The starting design is a 71-residue minibinder whose three helices lie against a largely helical surface of its target, soluble cytochrome b562 from Vibrio.

Target sequence: MKKIIPIAALVMSAQVFASDFDLKATMKQMKMEFKQAAQAEEITDMQSALLNLSELIEQSKRGDYPPEKYDLYQEGFNKLSVAIDSVEAKLDAGDLNAAKAELKMVDDLRVEYHDKRNPSIWSKIFG

Starting design: SPPSEAIAALITFFIVNPYLDDNDDDEDEGEKEAKRKEALKDIDELMKEFAPDMSPEERARMMRIADAFMQ

Binder helix 1 presents Leu10, Phe13, Phe14 and Ile15 to a mostly hydrophobic surface. Helix 2 reaches target Tyr113 and Arg117, while helix 3 follows the target from Leu72 to Lys79. All structures and outcomes here are computational predictions, not measurements. Each mutant is made from and compared with the reference, the best design so far.

## Mutant 1

Problem: Binder Pro3 has no steady contact, while Ile65 rests against target Glu75, Gly76 and Lys79. What do P3W and I65N do together?

Solution: They are predicted to be very damaging. Trp3 reaches target Ser86, Asn65 touches only target Leu72, and binder Phe69 leaves target Met27. Polar asparagine probably replaces isoleucine's packing poorly, though neither mutation is tested alone.

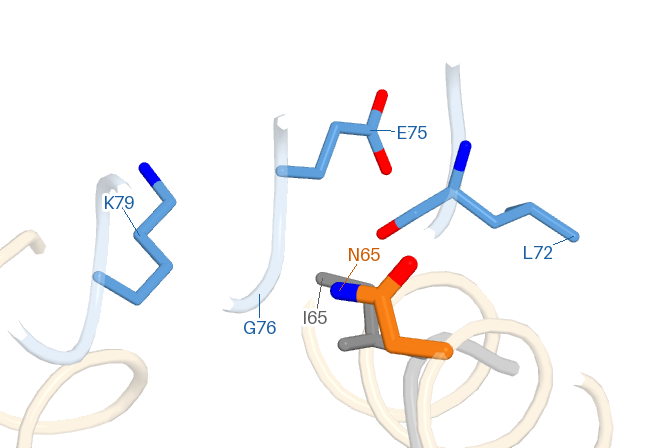
I65N beside target Leu72, Glu75, Gly76 and Lys79, with the old side chain gray, the new one orange and the target blue. Throughout, dashed lines are the polar contacts of just the one model drawn; the description keeps to bonds found in a majority of the models.

## Mutant 2

Problem: Binder Leu10 touches target Ala83 and Val106, and Phe69 meets target Met27, Tyr73 and Phe77. How does L10D with F69Y fare?

Solution: It underperforms badly in silico. The binder cannot be placed reliably, so its new contacts are unknown. Putting aspartate's charge on a nonpolar patch is a plausible cause, but Tyr69 may contribute.

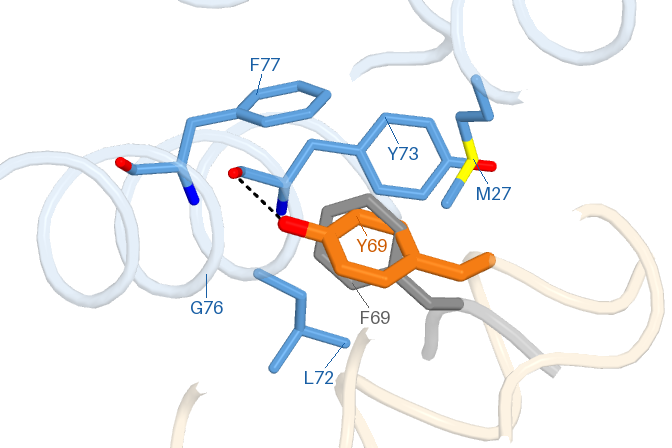
F69Y among target Met27, Tyr73 and Phe77.

## Mutant 3

Problem: F69Y, at the same site, now accompanies D42T. Binder Asp42 hydrogen-bonds to target Tyr113 and touches target Trp122. What follows?

Solution: The pair is predicted to weaken binding. Thr42 still touches Tyr113, but loses the hydrogen bond and Trp122. Tyr69 keeps the phenylalanine's partners and bonds to the backbone of target Tyr73. The lost bond or the cost of burying a hydroxyl may outweigh that gain.

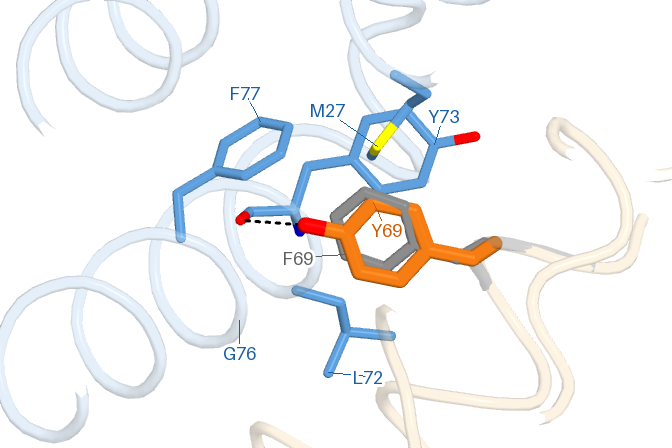
F69Y with target Met27, Leu72, Tyr73 and Phe77.

## Mutant 4

Problem: Asn17, in binder helix 1, only grazes target Met27. Does N17T matter?

Solution: It is predicted to be advantageous, and the mutant becomes the reference. Thr17 also just grazes Met27, so local contacts do not explain the gain. Elsewhere, binder Tyr19 gains target His114 and Arg117, while binder Leu46 leaves target Trp122. The effect may be indirect, through the seating of helix 1.

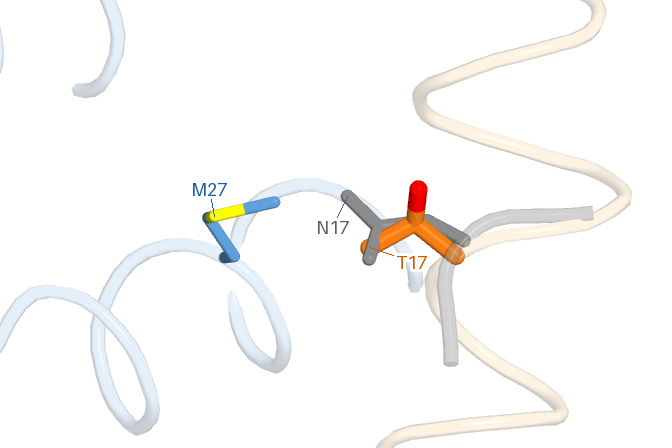
N17T near target Met27.

## Mutant 5

Problem: Binder Phe50 lies against target Leu109, and Phe69 against target Leu23, Met27, Tyr73 and Phe77. What comes of F50M with F69H?

Solution: Binding is predicted to weaken sharply, and no dependable placement emerges. Smaller, more polar histidine probably suits that hydrophobic cluster poorly, although losing the ring at position 50 could also count.

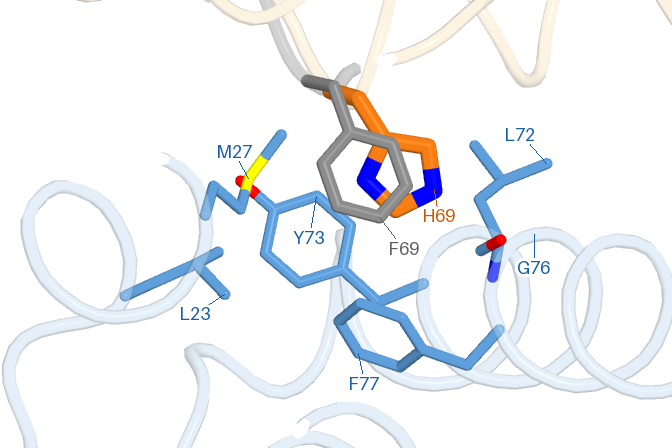
F69H laid onto the reference's pose, with target Leu23, Met27, Tyr73 and Phe77.

## Mutant 6

Problem: Binder Tyr19 touches target Tyr113, His114 and Arg117, bonding to the Arg117 backbone. Glu27, in a binder loop, has no steady partner. What do Y19F and E27D change?

Solution: They are predicted to be tolerated, and the reference stays. Phe19 keeps the packing without the hydrogen bond, and binder Asp24 loses its salt bridge to target Lys24. Neither polar link seems essential.

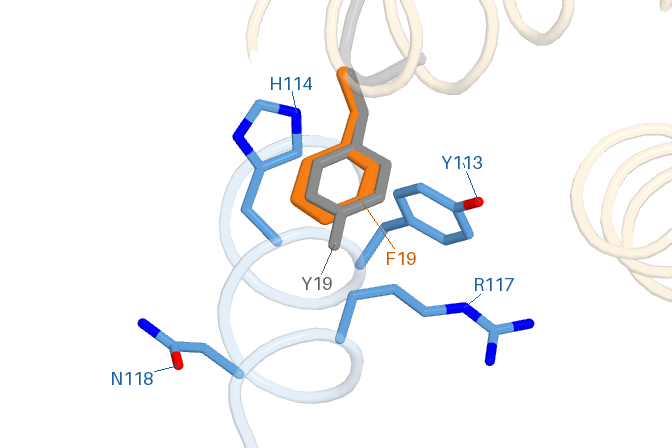
Y19F beside target Tyr113, His114 and Arg117.

## Mutant 7

Problem: Binder Ile15 sits among target Val106, Leu109, Arg110 and Tyr113, its backbone bonded to target His114. Binder Ala39 brushes Tyr113. How does I15Y with A39I compare?

Solution: The mutant underperforms in silico. The binder shifts, with Tyr15 bonding to the Leu109 and Arg110 backbones and touching target Trp122, while Ile39 finds no steady partner. Tyrosine may be too long for isoleucine's place, though A39I is not excluded as a cause.

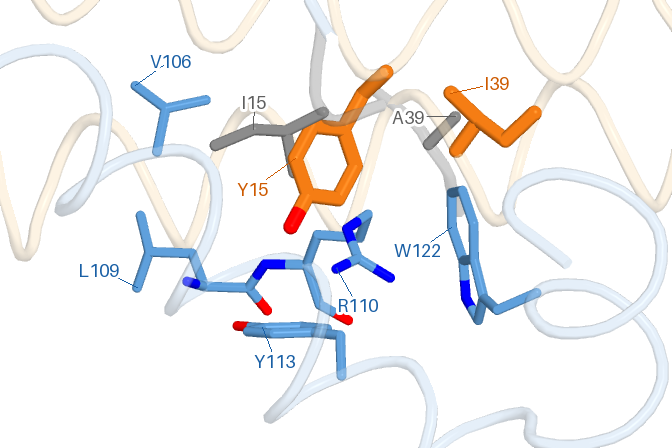
I15Y and A39I with target Val106, Leu109, Arg110, Tyr113 and Trp122.

## Mutant 8

Problem: I15G alone removes the side chain from that same site. What is the effect?

Solution: It is predicted to be severely damaging. Gly15 holds no steady contact, the binder moves, and its Glu5 loses a salt bridge to target Lys79. Ile15 apparently anchors this arrangement, and glycine may also loosen the helix.

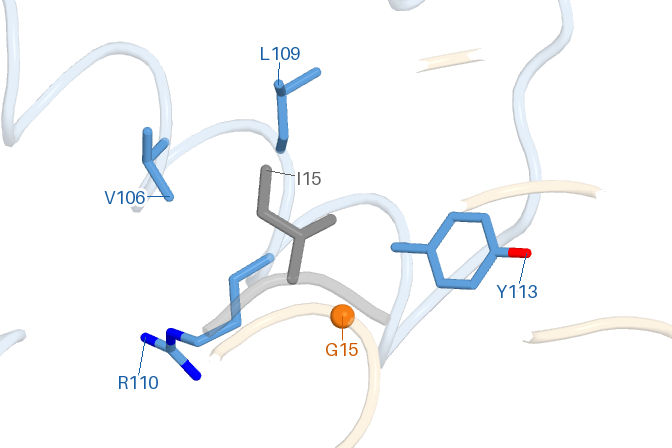
I15G beside target Val106, Leu109, Arg110 and Tyr113.

## Mutant 9

Problem: Glu38, in binder helix 2, forms a salt bridge with target Arg117. What does E38D do?

Solution: Predicted binding is about the same, and the mutation is not kept. The shorter Asp38 loses the contact, suggesting that this bridge adds little, as is common where water competes for the charges.

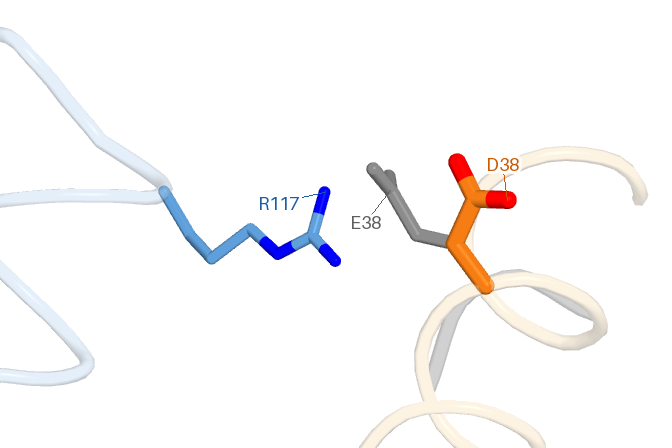
E38D near target Arg117.

## Mutant 10

Problem: Binder Phe14 nestles among target Met30, Lys31, Phe34, Leu53 and Leu80, and Phe50 touches target Leu109. What happens with F14R and F50Y?

Solution: Together they are predicted to strengthen binding, and both join N17T in the reference. Arg14 bonds to the backbones of target Val106 and Asp107, despite the nearby positive charge of target Arg110. Tyr50 spans target Met105 and Leu109. The binder shifts: its Leu10 gains target Glu102, its Ile11 gains Leu109 and its Thr17 settles on target Met27, while Ile15 disengages. This reseating may explain the gain, which cannot be assigned to either mutation.

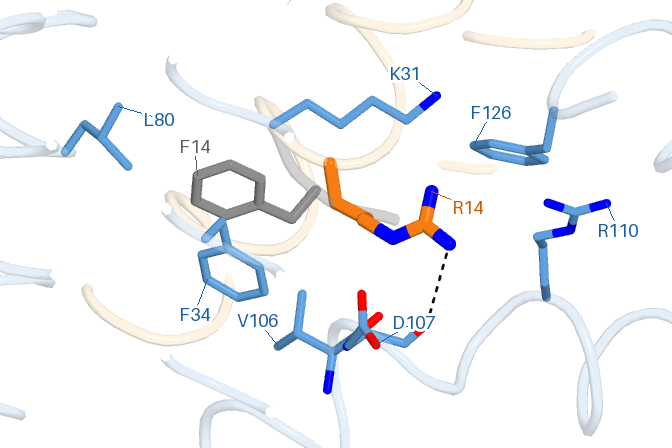
F14R with target Phe34, Val106, Asp107 and Arg110.

## Mutant 11

Problem: Arg64, in binder helix 3, skims target Leu72. How does R64K fare?

Solution: It is predicted to be neutral, leaving the reference unchanged. Lys64 leans more fully on Leu72, but exchanging long, positive side chains at the interface's edge seems to matter little.

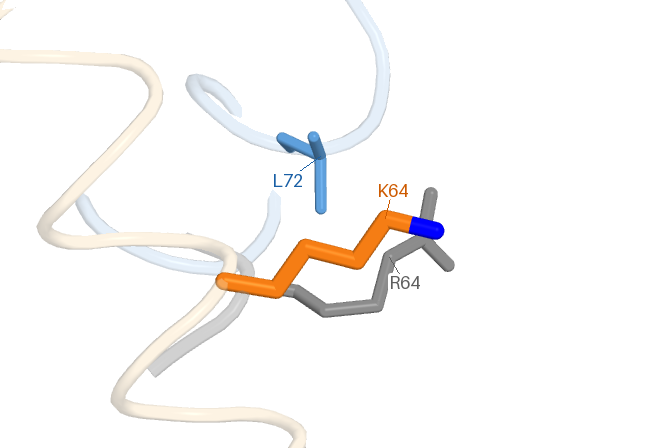
R64K near target Leu72.

## Mutant 12

Problem: Binder Phe69 contacts target Leu23, Met27, Tyr73 and Phe77. What does F69A alone do?

Solution: It is predicted to weaken binding. Ala69 scarcely reaches Tyr73, and binder Phe13 trades target Gly76 and Phe77 for target Met30 and Phe34. The ring probably both fills this hydrophobic site and helps hold Phe13 in place.

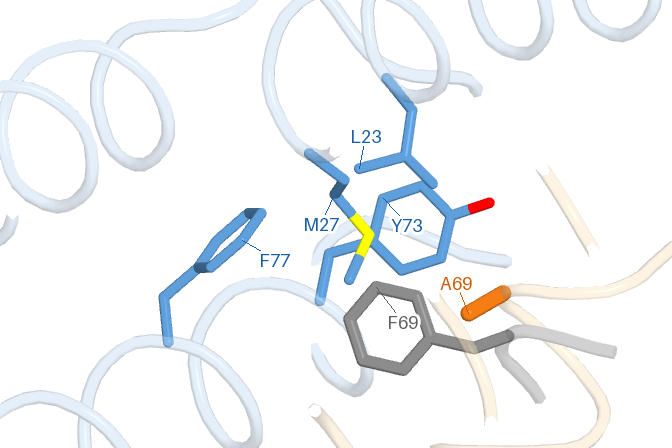
F69A among target Leu23, Met27, Tyr73 and Phe77.

## Mutant 13

Problem: Binder Ile65 covers target Glu75, Gly76 and Lys79. What results from I65Y?

Solution: The mutant underperforms by a wide margin in silico. Tyr65 keeps those partners, adds target Leu72 and bonds to Glu75, but binder Phe13 loses target Met27, Gly76 and Phe77. The bulky ring may disturb its neighbor's packing. Taken with Asn65, this suggests a site for a moderately sized nonpolar residue.

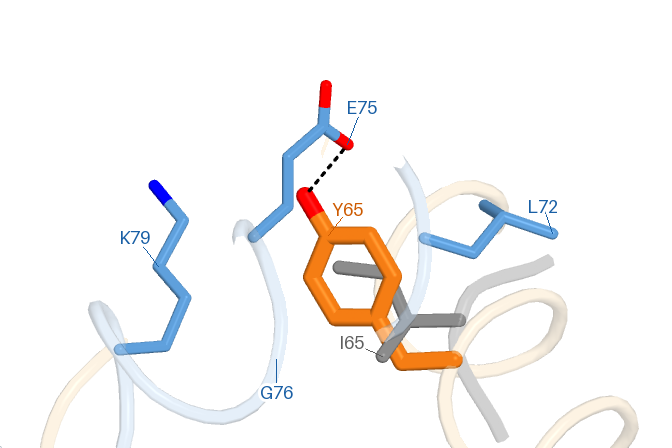
I65Y beside target Leu72, Glu75, Gly76 and Lys79.

## Mutant 14

Problem: Binder Arg14 bonds to the target backbone at Val106 and Asp107, and binder Leu46 touches target Leu109. How does R14T with L46I compare?

Solution: The combination is predicted to be damaging. Thr14 touches target Phe34, Val106 and Arg110 without those hydrogen bonds, while Ile46 retains Leu109. Threonine's short reach is a likely cause, though L46I may share in it.

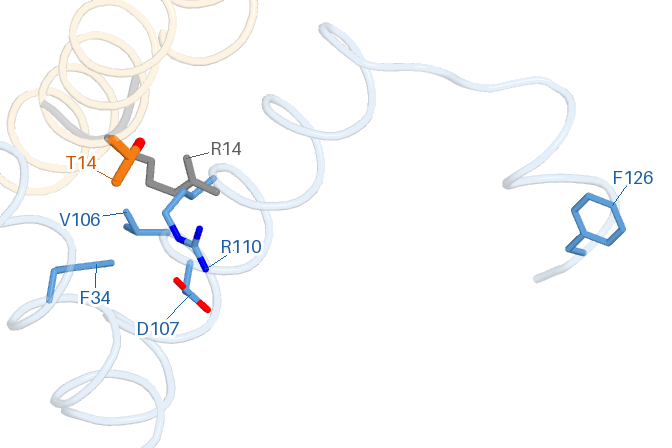
R14T with target Phe34, Val106, Asp107 and Arg110.

## Mutant 15

Problem: Binder Ile15 now lacks a steady contact, and Asn23, in a binder loop, bonds through its backbone to target Lys24. What do I15G and N23V do?

Solution: They are predicted to weaken binding. Val23 loses the bond and merely brushes Lys24, Gly15 grazes target Arg110, and the binder shifts, taking its Phe13 off target Met27 and Gly76. A more flexible helix, an altered loop or both could be responsible.

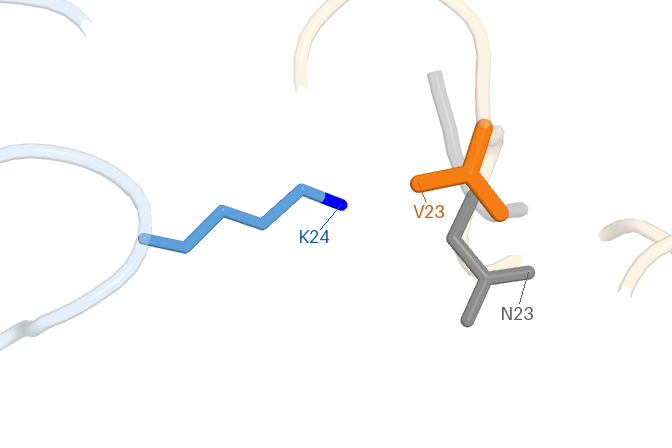
N23V near target Lys24.

## Mutant 16

Problem: Met62, in binder helix 3, lies along target Lys79. What about M62H?

Solution: It is predicted to be tolerated but is not carried forward. His62 maintains the contact, although binder Ile11 loses target Leu109. Either side chain seems able to cover the lysine.

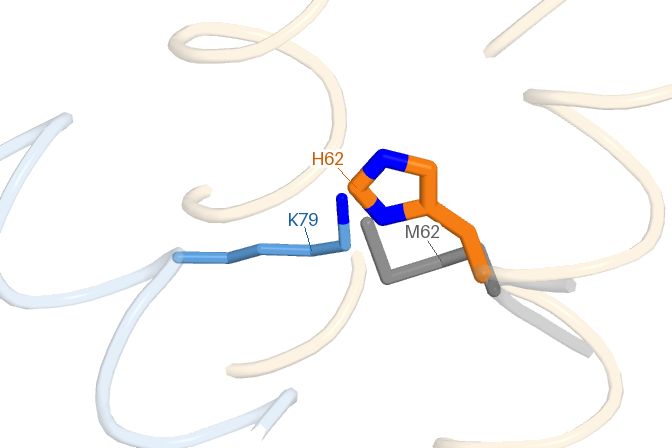
M62H near target Lys79.

## Mutant 17

Problem: R14Y replaces the arginine bonded to target Val106 and Asp107. A68F replaces an alanine that touches target Leu72 and Tyr73 and bonds to the latter through its backbone. What is the outcome?

Solution: The pair is predicted to be highly damaging. Tyr14 touches target Lys31 and Phe34 and bonds to target Asp107 and Arg110. Phe68 adds target Lys69 but loses the backbone bond. Crowding at position 68 or the loss of arginine's bonds may outweigh the added contacts.

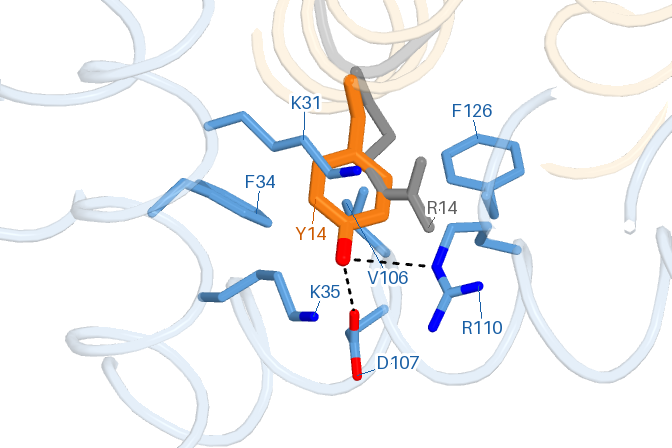
R14Y with target Lys31, Phe34, Asp107 and Arg110.

## What the target wants

The best design is mutant 10, carrying F14R, N17T and F50Y. It far outperforms the starting design in silico, and its interface is confidently predicted.

Final design: SPPSEAIAALITFRIVTPYLDDNDDDEDEGEKEAKRKEALKDIDELMKEYAPDMSPEERARMMRIADAFMQ

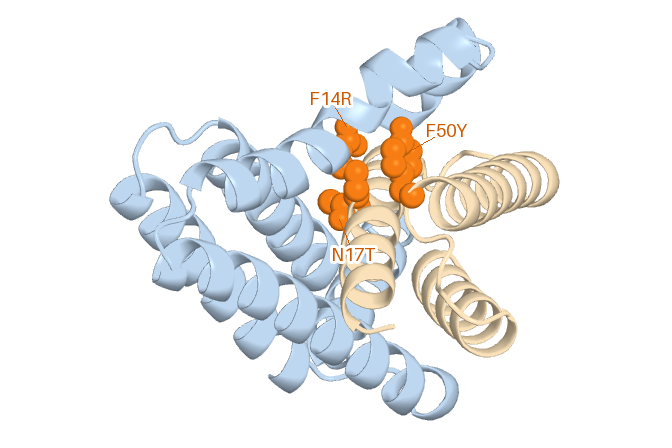
The final complex, with the target pale blue, the binder pale orange and the side chains that differ from the start as orange spheres.

The predictions favor a hydrophobic center: phenylalanine at binder position 69 against target Leu23, Met27, Tyr73 and Phe77, and isoleucine at 65 over target Gly76. Binder Phe13, never mutated, shares this surface, and Leu10 covers target Ala83 and Val106.

Around that center, they favor threonine at binder position 17 and, on the evidence of paired mutations, a small residue at 68, arginine at 14 reaching the target backbone, tyrosine at 50 over target Met105 and Leu109, and aspartate at 42 bonded to target Tyr113. Binder positions 19, 27, 38, 62 and 64 accept the replacements tried.

The predictions argue against glycine at binder position 15, a bulky ring at 65 and removing the ring at 69. Less certainly, they disfavor charge at 10, bulk at 68 and added polarity at 65 or 69. Extra contacts appear to help little when they displace the central packing.